Interviewer: What is the target?

Designer: It is a sterol carrier protein from Thermoproteus, possibly just one domain of it. The binder is an antibody Fv, made of heavy-chain and light-chain variable domains.

Interviewer: The target sequence is: MPSNSSAFRPTQDWLAEVCRSISAEKAPPELSIVATEVPWEPSGHITLYFRFENGRCIEAKLLQGKIISRYTLSARYEDLLRIMEGRLSPFAAVPLGKLKIEKGTLGELADYMPLALEIVEAARDSAKNFS

The starting binder is: VH: EVQLVESGGGLVQPGGSLRLSCAASGFIFGKYEIHWVRQSPGKGLEWVARIIIMINRKRYADSVKGRFTISADTSKNTAYLQMNSLRAEDTAIYYCSRTAFEPVDILAYWGQGTLVTVSS VL: DIQMTQSPILLSASVGDRVTITCRASQDIGYELAWYQQRTNGSPRLLIYSSNNLASGVPSRFSGSRSGTDFTLTISSLQPEDEADYYCQQFFFYPYTFGAGTKVEIK

Here is the predicted structure of the unmutated complex.
């Protein structure tokens, strides 16, 4: 098994497995998580895009570039990897300025904190399958 | 001030049951993970179980899977470890521990422990 | 399961000495290792996380380092209150596993 701390790169297959594992009581219809300063991407940006129905992830796409949806968060690539690997809690990432709200209200996004933890738990488990 | 206080340990016969409690204070209980770790002379420190409280996601060591159940009650700021079908090798001091935010998986705070003795 | 091999089992040193404890992981765990102190009749206390980061409230005489799968805890100038058992723990992959411990005694 390769180490998940140094070599992991998000892939579509990884993201599809993450999506299959998510189950939350509340989710927005769509969510974009934009990674900035991506060293292997010419535009410097990728987007983890999720669609939800009834608290289930029904679609997730790894997109090139900065793709804005109704609810959009952003983070530097290295910080996003730390969050997805469970090394930095979403509860700390926002006040530290490492996860920013690009679109959406704080009140609405606070209601989705359980979803954020579900995404991180699924991402950690899936990373072990693909690393 | 973060505090974790374990209780519920005692002497029990093999095949018996005990319920351990971990009463928490000084932090927002639902934002963290709670882990149980046990310590015995034969096996040293051994991770047992953890719960992500807000989403009720649980993991167990293979040695206790199917016999132990971790849970949490946010209205009481208390985590629990239900231990069934106890065996001699479950004899240990049981600690609860709260994680941190960076990294999440670190066992940053520990209670004082509660002794469980399984003996016929 | 990832095994953590800790040495020495027992270390006897004088106040002011520099002491070093080592821990070897059975596979690559990156930097995902923590060090704990446990005094007699006490609970484990986090000293170092992620291999080389000092936990809040821990004296600066404690430090950690990594070389591949070998990890080191160093106490630069041993103090009387440092007499304790010391444990390493990996948090790379479940189940989390601990070293067997190193007892540090003051001569």

Where is the site?

Designer: It spans a target loop, Gly86 to Ser89, and helical surface. Phe91, Ala92, Met113, Pro114 and Leu117 form a nonpolar patch, while Glu118, Glu121, Arg124, Asp125 and Lys128 make a charged stretch. Numbering runs sequentially along each chain, without an antibody scheme. All structures and outcomes here are computed, so each verdict comes from a predicted interface and none from an experiment.

Interviewer: With the starting design as the current lead, what does heavy-chain M54F do?

Designer: Predicted binding is much weaker. Met54, in CDR-H2, lies against the target's Phe91, Met113, Pro114 and Leu117. With phenylalanine, the complex has no reliable pose. A flexible methionine may follow this patch in a way a rigid ring cannot.

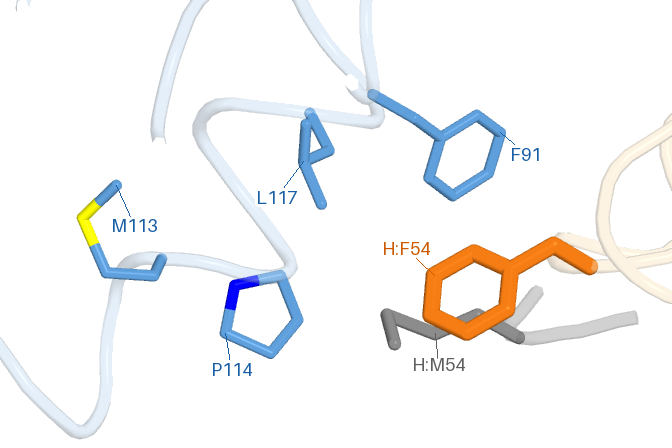
Heavy-chain M54F, with the old side chain gray, the new one orange, and target Phe91, Met113, Pro114 and Leu117 blue. Each close-up shows one of several predicted models, with close polar atoms joined by dashes; the text counts only contacts that most of the models share.

Interviewer: And light-chain D28M?

Designer: Predicted binding is about the same. Neither aspartate nor methionine at this CDR-L1 position keeps in touch with the target, which probably explains the indifference. The lead keeps Asp28.

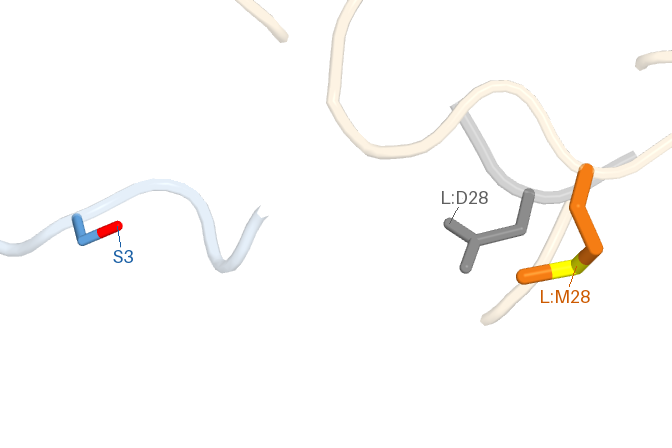
Light-chain D28M, shown with target Ser3.

Interviewer: What about light-chain G30Y, in the same loop?

Designer: It is expected to reduce affinity. Gly30 has no consistent target contact, and the tyrosine version cannot be placed with confidence. Contacts do not explain the loss, though a large ring might crowd the target's N-terminus or disturb the loop.

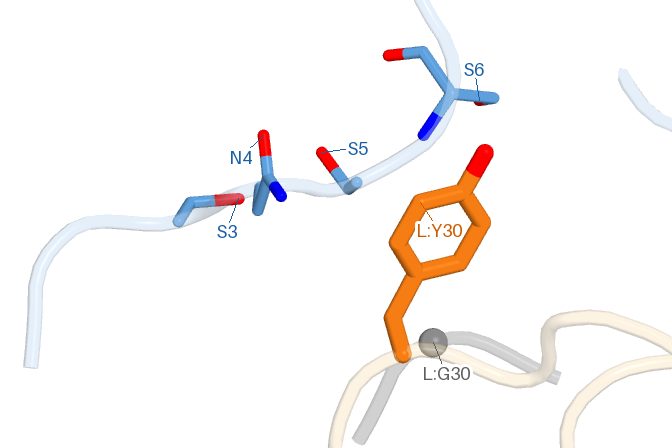
Light-chain G30Y with target Ser3, Asn4, Ser5 and Ser6.

Interviewer: How does heavy-chain E102V fare?

Designer: It is a far poorer predicted binder. Glu102, in CDR-H3, forms a salt bridge with target Arg82 and rests against Leu88. Valine leaves the binding pose uncertain, perhaps because it lacks both the charge and the reach.

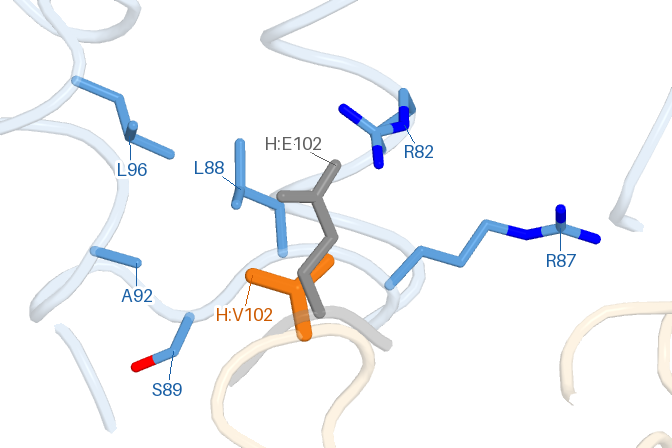
Heavy-chain E102V overlaid on the earlier pose, with target Arg82, Leu88, Ser89 and Ala92.

Interviewer: What happens with heavy-chain E33Q/I55E?

Designer: Predicted binding is much weaker. In the current lead, Glu33 of CDR-H1 pairs with target Arg124, and Ile55 of CDR-H2 covers Pro114, Leu117 and Glu118. No dependable pose emerges for the variant. Removing a salt bridge could hurt, as could placing an acid beside Glu118, and this design cannot separate the two.

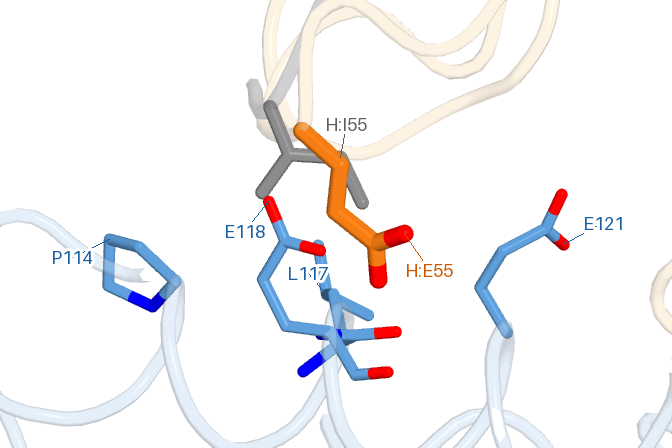
Heavy-chain I55E overlaid on the earlier pose, with target Pro114, Leu117, Glu118 and Glu121.

Interviewer: And heavy-chain I55R with light-chain D28T?

Designer: The pair is expected to reduce affinity sharply, and the pose is again unresolved. Arginine might seem to suit target Glu118, but it replaces a compact nonpolar group on Pro114 and Leu117. Since light-chain Asp28 has no lasting contact and tolerates methionine, I suspect I55R, although threonine is not tested alone.

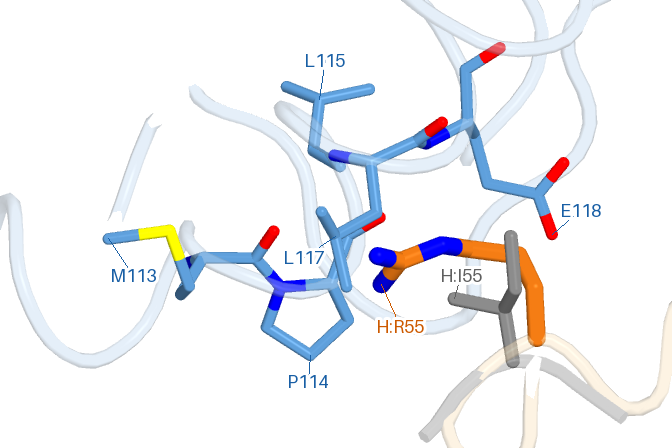
Heavy-chain I55R overlaid on the earlier pose, with target Pro114, Leu117 and Glu118.

Interviewer: What does heavy-chain V104P do?

Designer: Predicted binding is stronger, and this becomes the current lead. Val104, in CDR-H3, sits against target Gly86, Leu88 and Ser89, with a backbone hydrogen bond to Gly86. Proline loses that bond and lies along Arg87, Leu88 and Ser89.

Nearby, heavy-chain Glu102 gains contact with target Ala92 and a hydrogen bond to the Ser89 backbone, while Phe101 loses its own bond to Ser89. The Glu33 bridge to target Arg124 also goes. Proline may stiffen CDR-H3 in a shape that fits the target loop well enough to offset those losses.

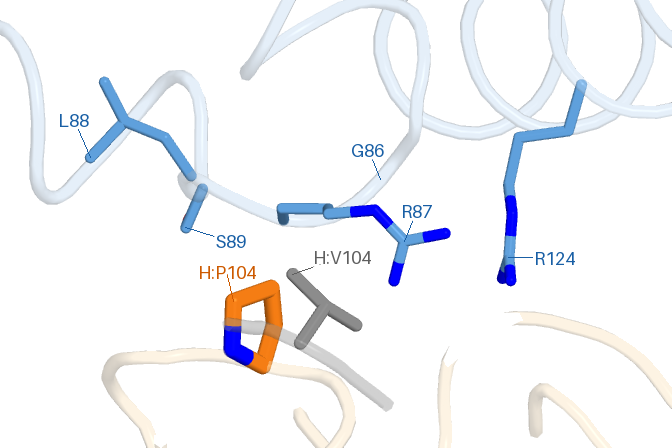
Heavy-chain V104P with target Gly86, Arg87, Leu88 and Ser89.

Interviewer: On that background, what about heavy-chain K31Q/P103I?

Designer: This is a better predicted binder, so both changes pass into the current lead. Lys31, in CDR-H1, has no stable contact after V104P, whereas glutamine reaches target Phe91. Pro103 only grazes target Arg87, while isoleucine settles against it. Heavy-chain Glu102 now touches Leu96 and bonds to Ser89 backbone to backbone, and the Glu33 bridge returns, though light-chain Phe91 loses a hydrogen bond to Arg87. Added packing may account for the gain, but neither change can claim it alone.

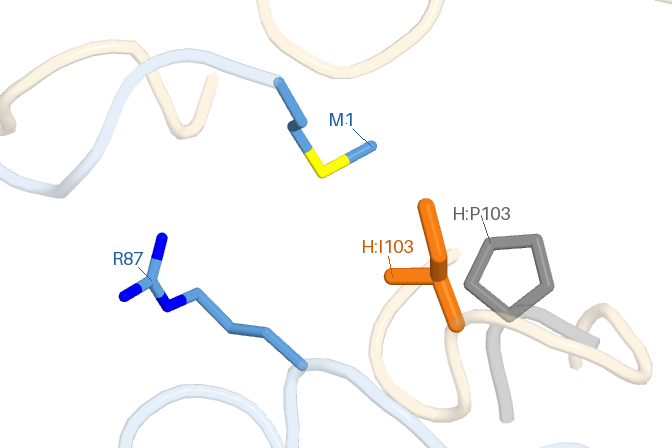
Heavy-chain P103I with target Met1 and Arg87.

Interviewer: How does heavy-chain P104R compare?

Designer: Predicted binding is weaker. In this lead, Pro104 touches the target loop from Gly86 through Ser89. Arginine keeps Gly86 and Ser89 and forms a salt bridge with Glu121, but gives up Arg87 and Leu88 and approaches the like-charged Arg124. The new bridge apparently does not repay the poorer fit.

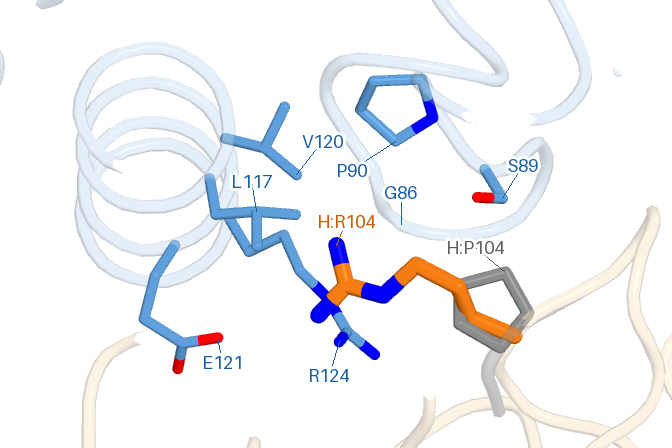
Heavy-chain P104R with target Gly86, Ser89, Glu121 and Arg124.

Interviewer: And heavy-chain F101L?

Designer: It is expected to reduce affinity greatly. Phe101, in CDR-H3, presses on target Phe91 and Ala92. Leucine retains only Phe91, and neighbouring Glu102 loses contact with target Leu88. Being hydrophobic seems insufficient here, and the broad aromatic ring may both cover the patch and brace the loop.

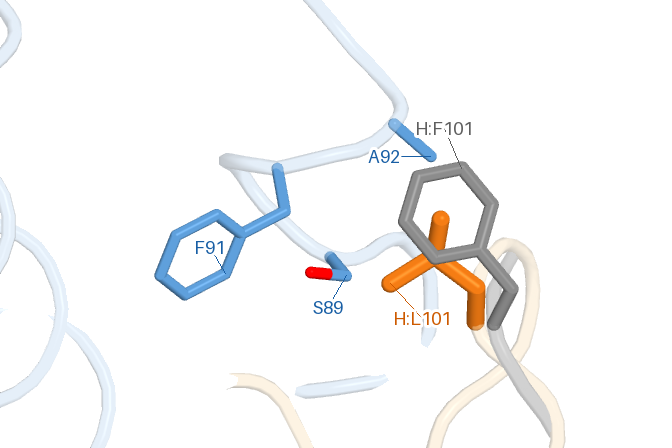
Heavy-chain F101L with target Ser89, Phe91 and Ala92.

Interviewer: What does heavy-chain P104E give?

Designer: A poorer predicted binder. Glutamate forms a salt bridge with target Arg124 and restores the backbone hydrogen bond to Gly86. But of proline's packing along the loop, only Ser89 remains, and heavy-chain Glu102 comes away from Leu88 and Leu96. With both charges falling short, shape seems to matter more here than added polar bonds. Pro104 stays.

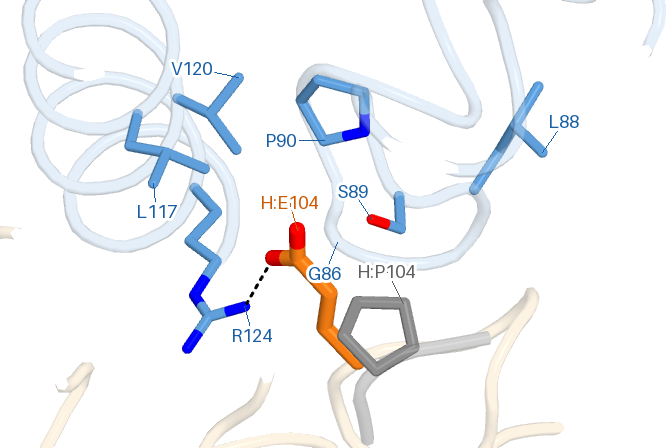
Heavy-chain P104E with target Gly86, Leu88, Ser89 and Arg124.

Interviewer: What about heavy-chain M54L/F101G?

Designer: Predicted binding is far weaker. Met54 and Phe101 both lean on target Phe91 in the current lead, and the variant finds no convincing pose. Glycine removes the ring altogether, which could be enough given the F101L result. Whether position 54 accepts leucine remains unknown.

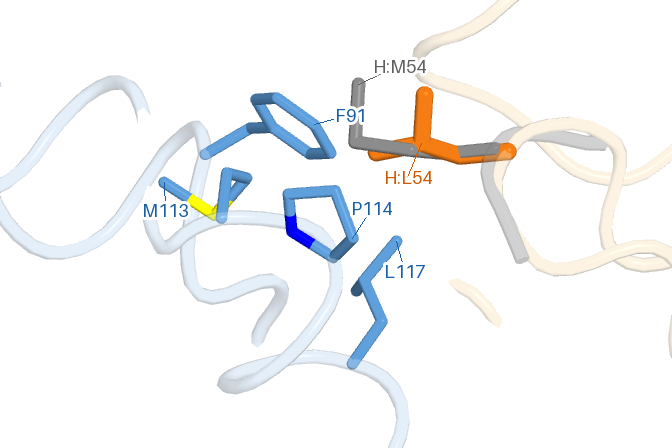
Heavy-chain M54L with target Phe91, Met113, Pro114 and Leu117.

Interviewer: And heavy-chain E33Q by itself?

Designer: Predicted affinity is essentially unchanged, so the lead keeps Glu33. Glutamine loses the salt bridge to target Arg124 and makes no steady replacement. That bridge therefore looks dispensable, which points to I55E as the likelier problem in E33Q/I55E, although the background differs.

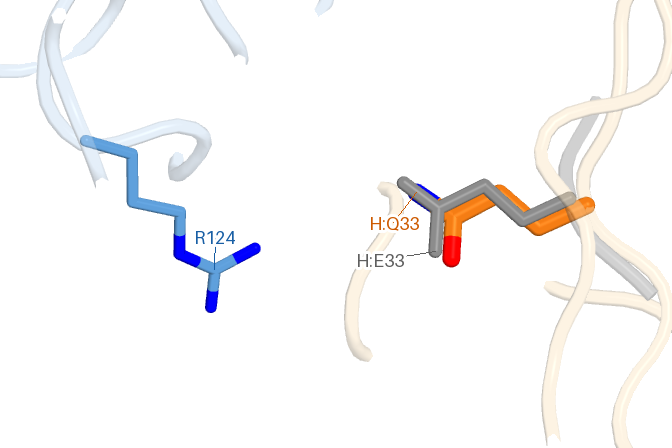
Heavy-chain E33Q with target Arg124.

Interviewer: How does heavy-chain I52K with light-chain F93Q do?

Designer: Together they are expected to reduce affinity. Ile52, in CDR-H2, rests on target Glu121, and lysine keeps that contact while adding a salt bridge. Phe93, in CDR-L3, lies against target Lys128, a contact glutamine does not hold. The heavy-chain Glu33 bridge and Ile103 packing also disappear. Lost packing may outweigh the new charge pair, but the cost cannot be assigned to either change.

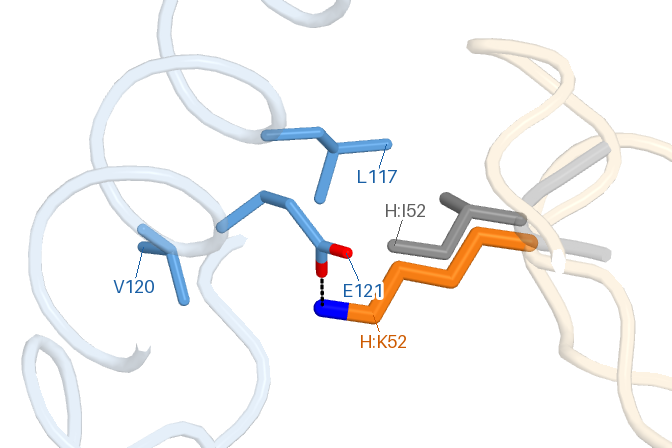
Heavy-chain I52K with target Leu117, Val120 and Glu121.

Interviewer: What happens with heavy-chain R50Y?

Designer: Predicted binding is much weaker. Arg50, in CDR-H2, forms a salt bridge with target Glu121 despite sitting near Arg124. Tyrosine merely brushes Glu121. Heavy-chain Glu33 loses Arg124 and ends up close to Glu121, acid beside acid, and Glu102 loses target Ala92. Arg50 may be balancing this cluster of charges.

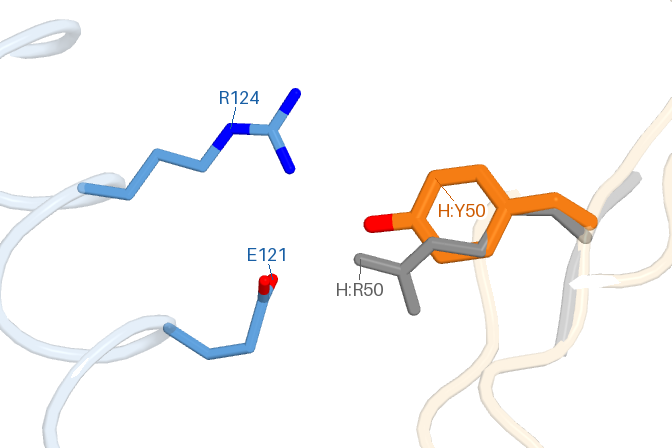
Heavy-chain R50Y with target Glu121 and Arg124.

Interviewer: And heavy-chain R50L?

Designer: This is also a poorer predicted binder, though by less than R50Y. Leucine makes no consistent target contact, and Glu33 again trades its bridge for an approach to Glu121. Light-chain Tyr96 gains a hydrogen bond to target Arg124, which may soften the loss. Both results suggest that position 50 needs its positive charge.

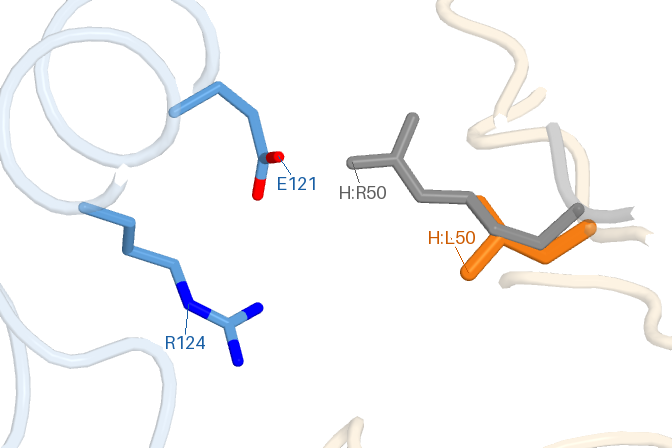
Heavy-chain R50L with target Glu121 and Arg124.

Interviewer: What does heavy-chain Q31L do?

Designer: It is expected to enhance affinity, and it becomes the current lead. Gln31 packs against target Phe91, whereas leucine only skims Phe91 and Met113. The heavy-chain Glu33 bridge and Ile103 contact with Arg87 both drop out. A nonpolar side chain may suit the edge of this patch, but the contacts do not really explain the gain.

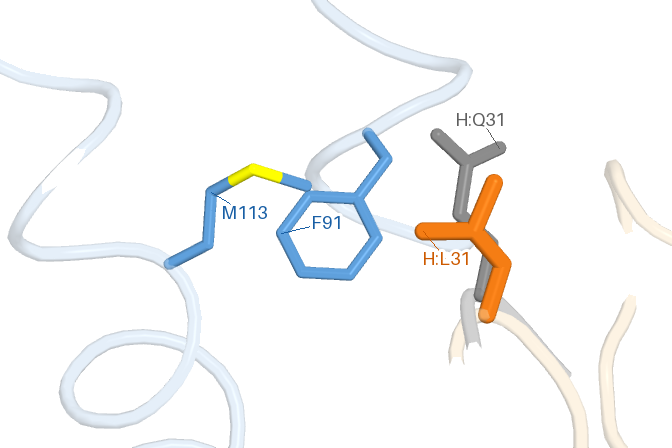
Heavy-chain Q31L with target Phe91 and Met113.

Interviewer: Which design is best overall?

Designer: That one, which carries heavy-chain K31L/P103I/V104P relative to the start and an unchanged light chain. Its predicted binding is far stronger than the starting design's, with moderate confidence in the modelled interface.

Its sequence is: VH: EVQLVESGGGLVQPGGSLRLSCAASGFIFGLYEIHWVRQSPGKGLEWVARIIIMINRKRYADSVKGRFTISADTSKNTAYLQMNSLRAEDTAIYYCSRTAFEIPDILAYWGQGTLVTVSS VL: DIQMTQSPILLSASVGDRVTITCRASQDIGYELAWYQQRTNGSPRLLIYSSNNLASGVPSRFSGSRSGTDFTLTISSLQPEDEADYYCQQFFFYPYTFGAGTKVEIK

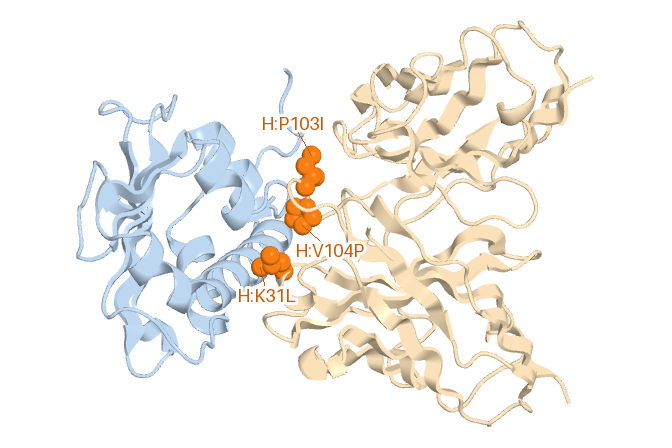
The final complex, with the target pale blue, the binder pale orange, and side chains that differ from the start as orange spheres.

Interviewer: So what does this target want from a binder?

Designer: The predictions favor close nonpolar cover of the patch around target Phe91 and Leu117. On the heavy chain, that means flexible Met54, aromatic Phe101 and probably a compact hydrophobic residue like Ile55, with Leu31 at the edge. Against the target loop they favor Pro104, along with Glu102, which in the final model bonds to the Ser89 backbone and touches Ala92 and Leu96. Ile103 comes along without separate evidence.

On the charged stretch, they favor heavy-chain Arg50 opposite target Glu121. Heavy-chain Arg57 and Arg59 also pair with the target's acids, heavy-chain Asp105 with Arg87 and Arg124, and light-chain Glu32 with Arg87, though none of these is varied. The heavy-chain Glu33 bridge appears optional, and light-chain position 28 tolerates methionine.

The predictions argue against a rigid ring at heavy-chain 54, a smaller side chain at 101, valine at 102, a neutral residue at 50, and tyrosine at light-chain 30. They also disfavor charge at heavy-chain 104 and probably 55, where a possible salt bridge seems a poor trade for a snug fit.